# Designing a nanobody against an oxygenase ferredoxin subunit

The target, a non-heme iron oxygenase ferredoxin subunit from Alphaproteobacteria: MWVKVLDSSELADGEMAGAQVGELAFALFRVDGAVFATSNICTHQYALMTDGYFDGALIECPLHQALFDVKTGAVIEGPTDKALTCFPAEEREDGIYVRLD

The starting nanobody, numbered sequentially: QVQLQESGGGLVQPGGSLRLSCAASGSIVNFDDEGWYRQAPGKQRELVAAIDIDGDTHYADSVKGRFTISRDNAKNTVYLQMNSLKPEDTAVYYCTAVQKELYALYWGQGTQVTVSS

Backbone model:
């Protein structure tokens, strides 16, 4: 099931944006024109990824500076060893969509 | 369904205190993390305080030493004690809760705190 999470204008290249669908919290990233989606909930606890720092490829959690690859969710550096969950994302004519299964 | 309800906001003079409460209700009350965010007009929201399931706390630098988050598990309620309030603390305060395995983030509807003479 695909759900619309953002308009394309809400996500500039090299930037991130948060989206909420019901209770589900997503972080959306645009890297070289492509869109990627992860959970917005840091795996180290009590932080939203979109409150952190995105350098265009890696997202840093604002609380304990855990660092994740936005394409894969892989832990690059940090106190946590749990990867950030990724969701399939695609951009359509009418917005950005995330697959929920 | 899970609902979060804030209370305790209001108007207070600089240097004063307020205690915010966030009561959780609904079919599930076992959260991994709970916290408070605030958003002032024209500014981005910011995390103010958080508490995890083990009772470990975190505070924004701007409130450290003045604000205290606590939890009463018997009442399913999280508190934010705000002392030595400043005009810069004026914002809508939102309670949040997280269920990590469900990727779920819950928000209250917000309570206004205004610090002004």
């Amino acid at each position: 099931m695909w759900v619309k999470v953002l308009d394309s204008s809400e996500l500039a290249d090299g930037e991130m944006a948060g989206a909420q669908v019901g209770e589900l919290a997503f972080a959306l990233f645009r890297v070289d024109g492509a869109v990627f989606a992860t959970s917005n909930i840091c795996t180290h606890q009590y932080a939203l990824m979109t409150d952190g720092y995105f350098d265009g490829a890696l997202i840093e959690c604002p609380l304990h500076q855990a660092l994740f690859d936005v394409k894969t969710g892989a832990v690059i550096e940090g106190p946590t060893d749990k990867a950030l969950t990724c969701f399939p994302a695609e951009e359509r004519e009418d917005g950005i969509y995330v697959r929920l299964d | 369904q899970v609902q979060l309800q804030e209370s305790g906001g209001g108007l207070v003079q600089p240097g004063g205190s307020l205690r915010l409460s966030c009561a959780a209700s609904g079919s599930i009350v076992n959260f991994d993390d709970e916290g408070w965010y605030r958003q002032a007009p024209g500014k981005q929201r910011e995390l103010v305080a958080a508490i995890d399931i083990d009772g470990d706390t975190h505070y924004a630098d701007s409130v450290k030493g003045r604000f205290t988050i606590s939890r009463d598990n018997a009442k399913n309620t999280v508190y934010l004690q705000m002392n030595s309030l400043k005009p810069e603390d004026t914002a809508v305060y939102y309670c949040t809760a997280v269920q990590k395995e469900l990727y779920a983030l819950y928000w209250g509807q917000g309570t206004q705190v205004t610090v002004s003479s």

All structures and binding effects described here were computed, not measured, however plausible they seem.

## Candidate 1

Ala50Met replaced a CDR2 residue resting on target Tyr46, while Lys100Tyr replaced a CDR3 residue grazing target Ile41 to Gln45. The pair was predicted to be harmful. No reliable binding pose emerged, so neither mutation could be singled out.

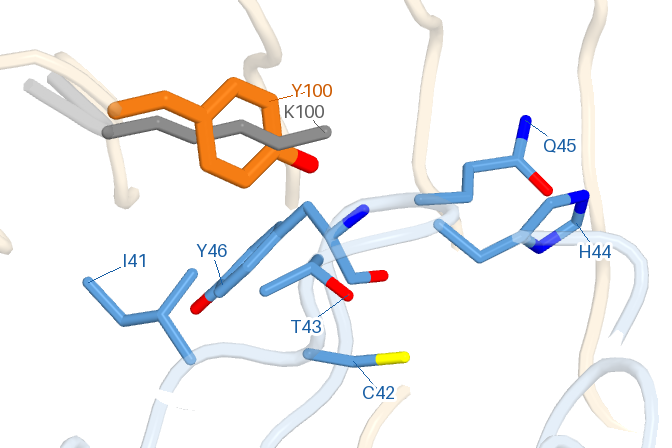
Lys100Tyr near target Ile41 to Tyr46, with the old side chain gray, the new one orange and target residues blue. Each close-up shows one of several predicted models, with close polar atoms joined by dashes; the description keeps to bonds found in a majority of the models.

## Candidate 2

His58Leu altered a CDR2 residue lying against target Leu63, and Lys100Thr shortened the loosely engaged lysine. The modelled interface deteriorated. Its geometry was too uncertain to show why.

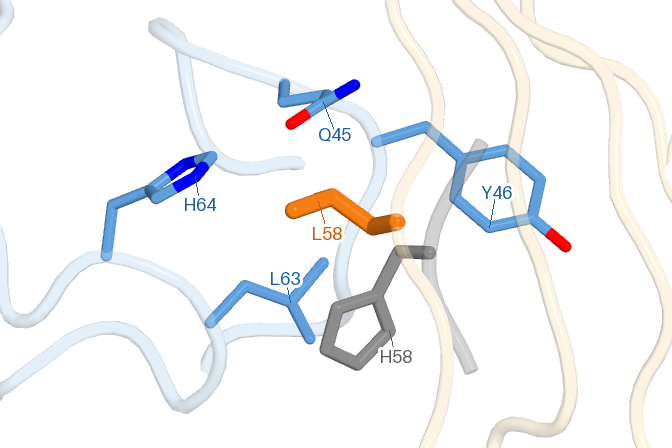
His58Leu beside target Gln45, Tyr46, Leu63 and His64.

## Candidate 3

Ala50Asn placed an amide by target Tyr46, and Lys100Arg kept the positive charge near target Cys42. Together they were predicted to be harmless, with no clear gain. Asn50 still touched Tyr46 and hydrogen-bonded to its backbone and to target Gln45, while Arg100 bonded to the Cys42 backbone. Framework Tyr37 lost its hydrogen bond to target Asp51, perhaps offsetting these additions.

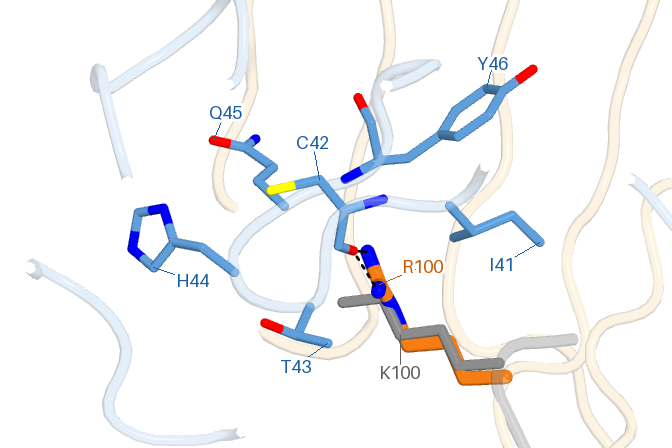
Lys100Arg alongside target Ile41 to Tyr46.

## Candidate 4

Asp33Thr changed a CDR1 residue that touched target Tyr46 and hydrogen-bonded to its backbone. Tyr103Asp removed a CDR3 ring that lay on target Thr85 and Phe87 and bonded to Thr85. This candidate was predicted to bind worse. It had no dependable pose, but a small charged group would plausibly cover Phe87 poorly.

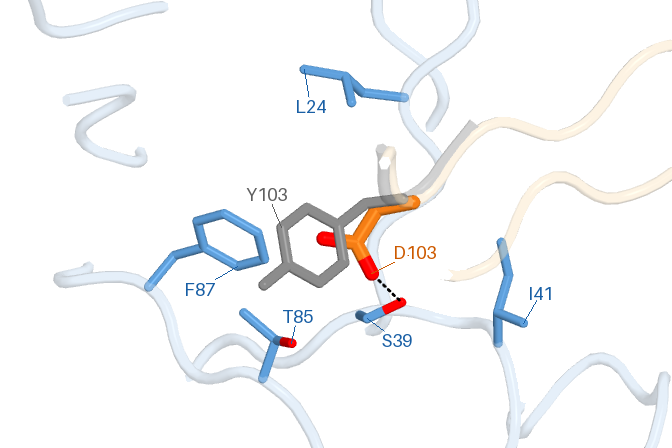
Tyr103Asp near target Ser39, Thr85 and Phe87.

## Candidate 5

Asp33Leu put a hydrophobic residue beside target Tyr46. Leu105Asp replaced a CDR3 side chain nestled against target Ala25 and Leu48, where the binder backbone bonded to target Gln20 and Glu23. The modelled interface deteriorated sharply. No trustworthy pose remained, though burying a carboxylate on a nonpolar patch near Glu23 could be costly.

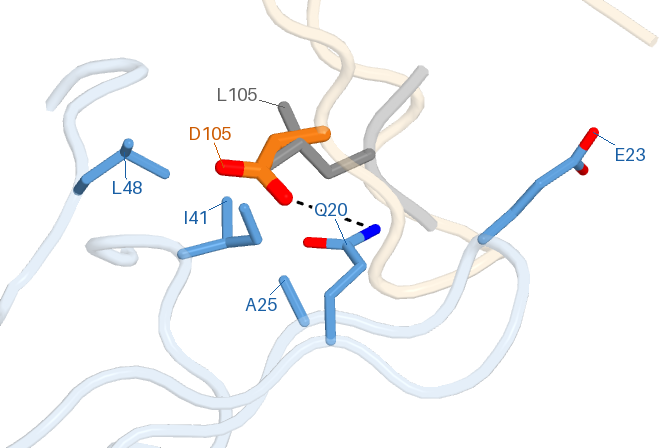
Leu105Asp among target Gln20, Glu23, Ala25 and Leu48.

## Candidate 6

Ile28Ser changed a CDR1 residue without lasting target contact, and His58Asn changed the neighbor of target Leu63. Predicted binding stayed about the same. Ser28 remained unengaged, while Asn58 kept the Leu63 contact and bonded to target Gln45. Binder Asp33 lost its bond to the target Tyr46 backbone, possibly an even trade.

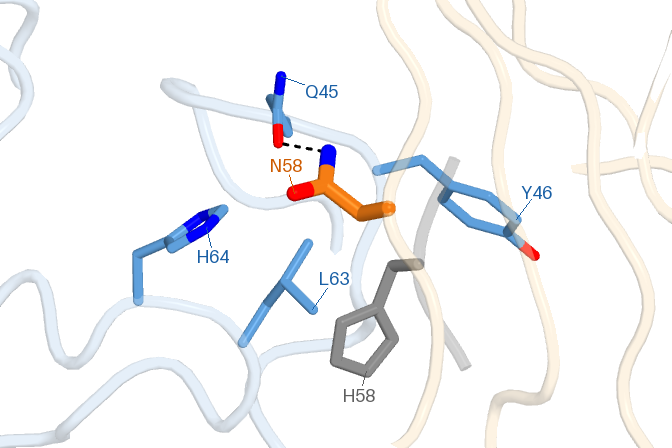
His58Asn near target Gln45, Leu63 and His64.

## Candidate 7

Lys100Arg returned beside target Ile41 to Gln45, now with Leu105Arg at the contact with target Ala25 and Leu48. The combination was predicted to be harmful and gave no convincing pose. Because Arg100 had been tolerated in candidate 3, suspicion fell on the long, charged Arg105.

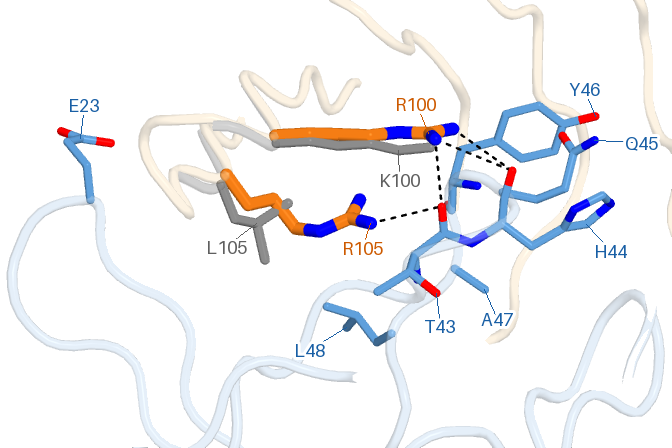
Leu105Arg and Lys100Arg with target Glu23 and Thr43 to Leu48.

## Candidate 8

Asp33Gly removed the side chain beside target Tyr46, and Tyr103His put a smaller ring on target Thr85 and Phe87. The design was predicted to bind far better and became the best design so far, carrying both mutations forward.

Gly33 only brushed Tyr46. His103 preserved the ring packing and a backbone pairing with target Ala25, but its side chain now touched and hydrogen-bonded to target Ser39 instead of bonding to Thr85. Binder Tyr37, Asp56 and Lys100 gained contacts with target Asp51, Gln45 and Ile41, respectively. Less bulk may have let the surfaces settle together, though the credit could not be divided.

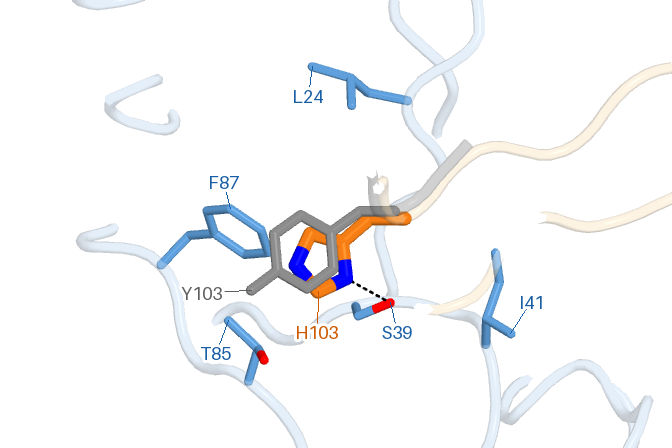
Tyr103His beside target Ser39, Thr85 and Phe87.

## Candidate 9

Gly35His enlarged a CDR1 residue skimming target Tyr46, and Leu105Ile reshaped the side chain against target Gln20, Ala25 and Leu48. Compared with candidate 8, the modelled interface deteriorated greatly. His35 made only glancing contacts, and Ile105 no longer packed against Gln20 or Ala25. Binder Ala50 and Thr96 lost their contacts with Tyr46, although other residues reached it. Crowding by histidine or isoleucine's branching nearer the backbone could have disturbed the fit.

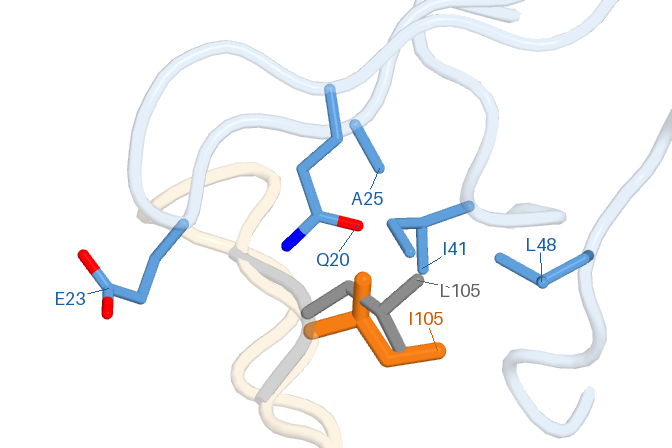
Leu105Ile among target Gln20, Ala25, Ile41 and Leu48.

## Candidate 10

Val98Ile extended a CDR3 residue lying on target Ile41 and Tyr46. Lys100Ile replaced a lysine that by now touched target Ile41 and Thr43 and bonded to the backbone of Thr43 and His44. These mutations were predicted to be helpful, and both joined the best design so far.

Ile98 kept the same partners, while Ile100 gave up the hydrogen bonds and packed against Ile41, Thr43 and target Gln45. Framework Leu47 reached target Tyr46 and Leu63, and binder His58 bonded to target His64, though binder Asp56 lost its bond to Gln45. Closer hydrophobic packing by the pair probably outweighed the polar losses.

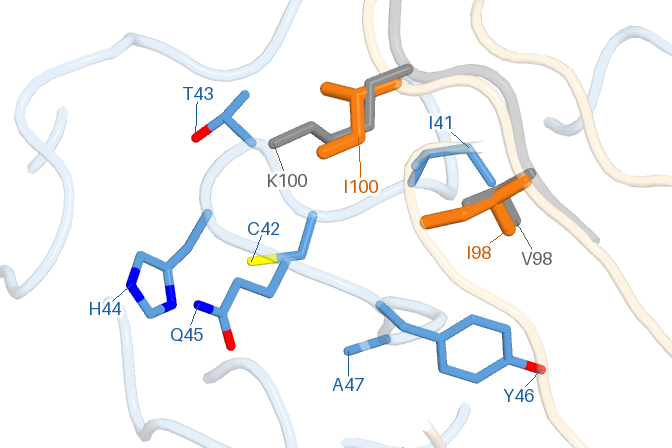
Lys100Ile and Val98Ile along target Ile41 to Ala47.

## Candidate 11

Val29Ile altered a CDR1 residue with no stable target contact, and Ala50Leu added bulk against target Tyr46. The result was predicted to bind worse than candidate 10. Ile29 stayed unengaged. Leu50 additionally reached target Leu63, but binder Tyr37 and Leu47 lost their packing on Tyr46, suggesting that the leucine displaced useful neighbors.

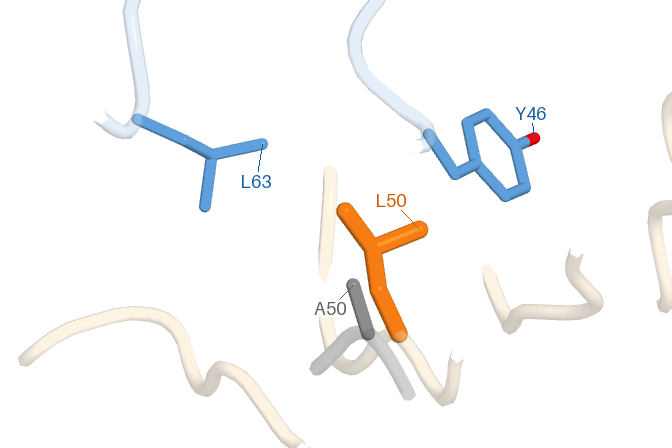
Ala50Leu beside target Tyr46 and Leu63.

## Candidate 12

His58Ser shortened the partner of target Leu63 and His64, while Leu105Tyr put a ring against target Gln20, Ala25 and Leu48. The prediction was for much worse binding. Ser58 bonded to target Gln45 and His64 but no longer packed on His64. Tyr105 reached target Ile41 and the Tyr46 backbone, giving up packing on Gln20 and Ala25. Binder Tyr37 and Leu47 slipped off Tyr46, so the new bonds apparently came with a poorer fit.

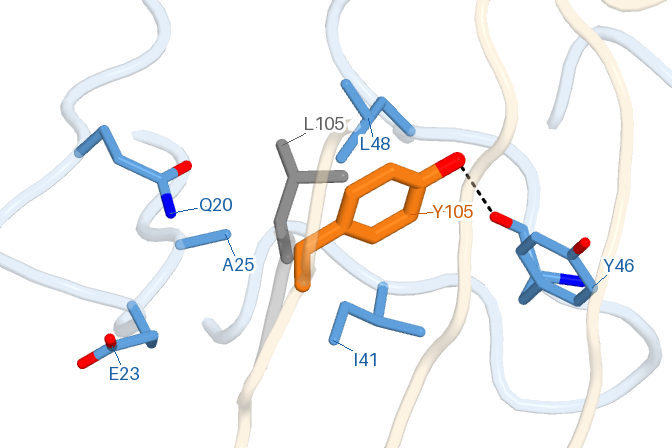
Leu105Tyr among target Gln20, Ala25, Ile41, Tyr46 and Leu48.

## Candidate 13

Ala50Leu, beside target Tyr46, was combined with His58Ser, beside target Leu63 and His64. The modelled interface deteriorated. Leu50 shifted onto target Ala47 and Leu63, and Ser58 lost His64. Other binder residues reached Tyr46, but binder Tyr37 and Leu47 left it, as in candidate 11, again suggesting crowding by Leu50.

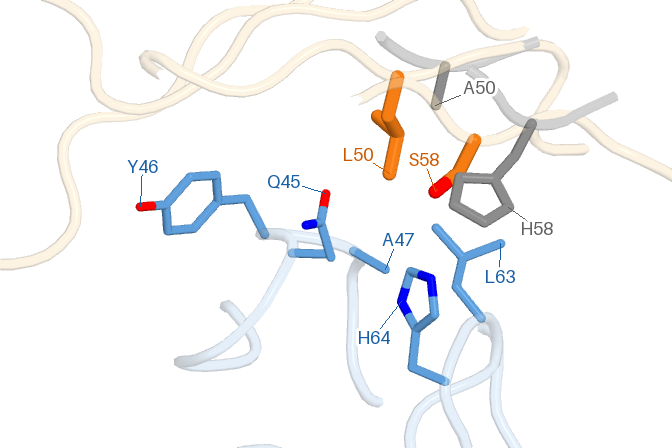
His58Ser and Ala50Leu near target Tyr46, Ala47, Leu63 and His64.

## Candidate 14

Ala104Ile enlarged a CDR3 residue just reaching target Glu23 and Ile41, alongside Leu105Tyr at the target's Ala25 and Leu48 patch. This pairing was predicted to be very harmful. Ile104 packed on Glu23, while Tyr105 engaged target Tyr46 and left Ala25. Binder Tyr37 lost its packing on Leu48 and target Asp51, perhaps displaced by the ring.

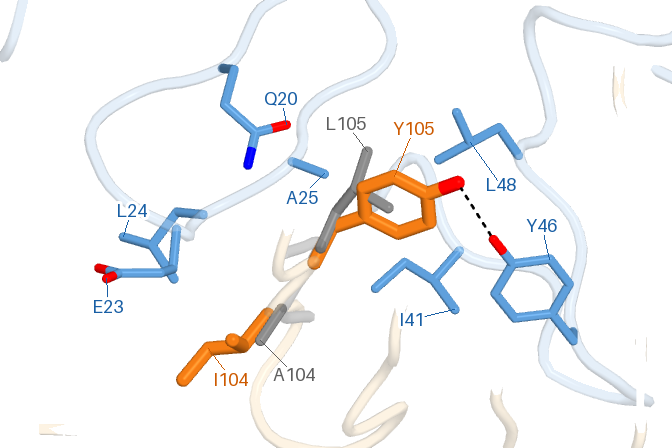
Leu105Tyr and Ala104Ile near target Glu23, Ala25, Tyr46 and Leu48.

## Candidate 15

Leu105Tyr, again at target Ala25 and Leu48, accompanied Tyr106Phe, which removed a hydroxyl from the CDR3 ring lying on target Glu23. The candidate was predicted to bind far worse. Phe106 kept its contact, whereas Tyr105 reached target Ile41 and lost Ala25. Binder Tyr37 left Leu48, and binder His58 left target His64. With so conservative a partner mutation, Tyr105 was the likelier cause.

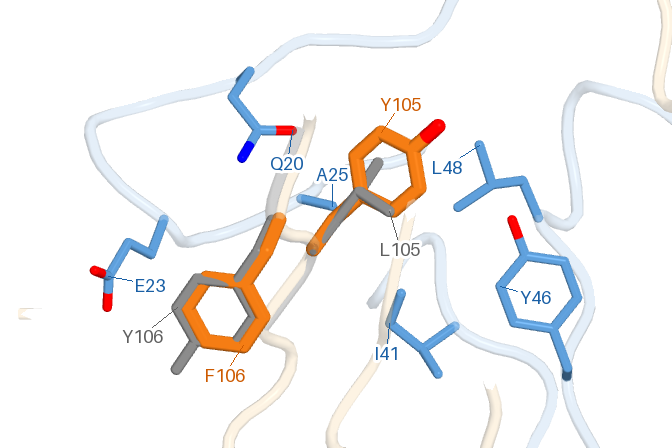
Leu105Tyr and Tyr106Phe near target Gln20, Glu23, Ala25 and Leu48.

## Candidate 16

Gly33Ala added a methyl group where glycine had skimmed target Tyr46, and Leu105Tyr replaced the leucine on target Ala25 and Leu48. The modelled interface deteriorated severely. Ala33 packed on Tyr46, but Tyr105 again lost Ala25, and binder Tyr37 lost its packing on Tyr46, Leu48 and target Asp51. Large predicted losses with every partner mutation suggested that tyrosine was too bulky at position 105.

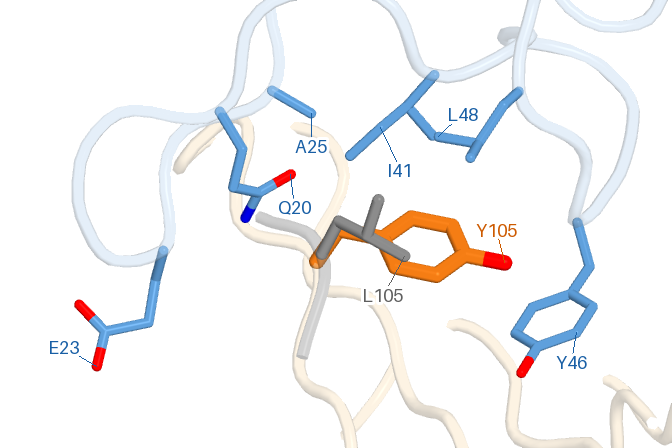
Leu105Tyr among target Gln20, Ala25, Ile41 and Leu48.

## What the predictions favor

Candidate 10 was the best overall, combining Asp33Gly, Val98Ile, Lys100Ile and Tyr103His. It was predicted to bind far better than the starting nanobody, with moderate confidence in the modelled interface.

Its sequence: QVQLQESGGGLVQPGGSLRLSCAASGSIVNFDGEGWYRQAPGKQRELVAAIDIDGDTHYADSVKGRFTISRDNAKNTVYLQMNSLKPEDTAVYYCTAIQIELHALYWGQGTQVTVSS

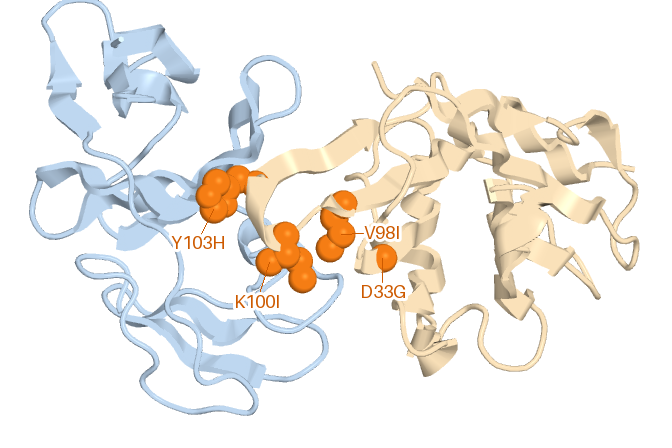
The final complex, with the target pale blue, the binder pale orange and side chains that differ from the start as orange spheres.

The predictions favored close packing around target Tyr46 by binder Tyr37, Leu47, Ala50 and Ile98, with glycine at binder positions 33 and 35. They favored isoleucines at 98 and 100 against target Ile41, and a compact polar ring, histidine, at 103 to cover target Phe87 and bond to Ser39. Binder His58 suited target Leu63 and His64, although asparagine was tolerated earlier. Because mutations came in pairs, these individual preferences remained inferences.

The clearest preference was for leucine at binder position 105, packed against target Gln20, Ala25 and Leu48 with its backbone bonded to Gln20 and Glu23. The predictions argued against charge, isoleucine or tyrosine there, against large hydrophobic residues at 50, and against added contacts that cost binder Tyr37 its packing.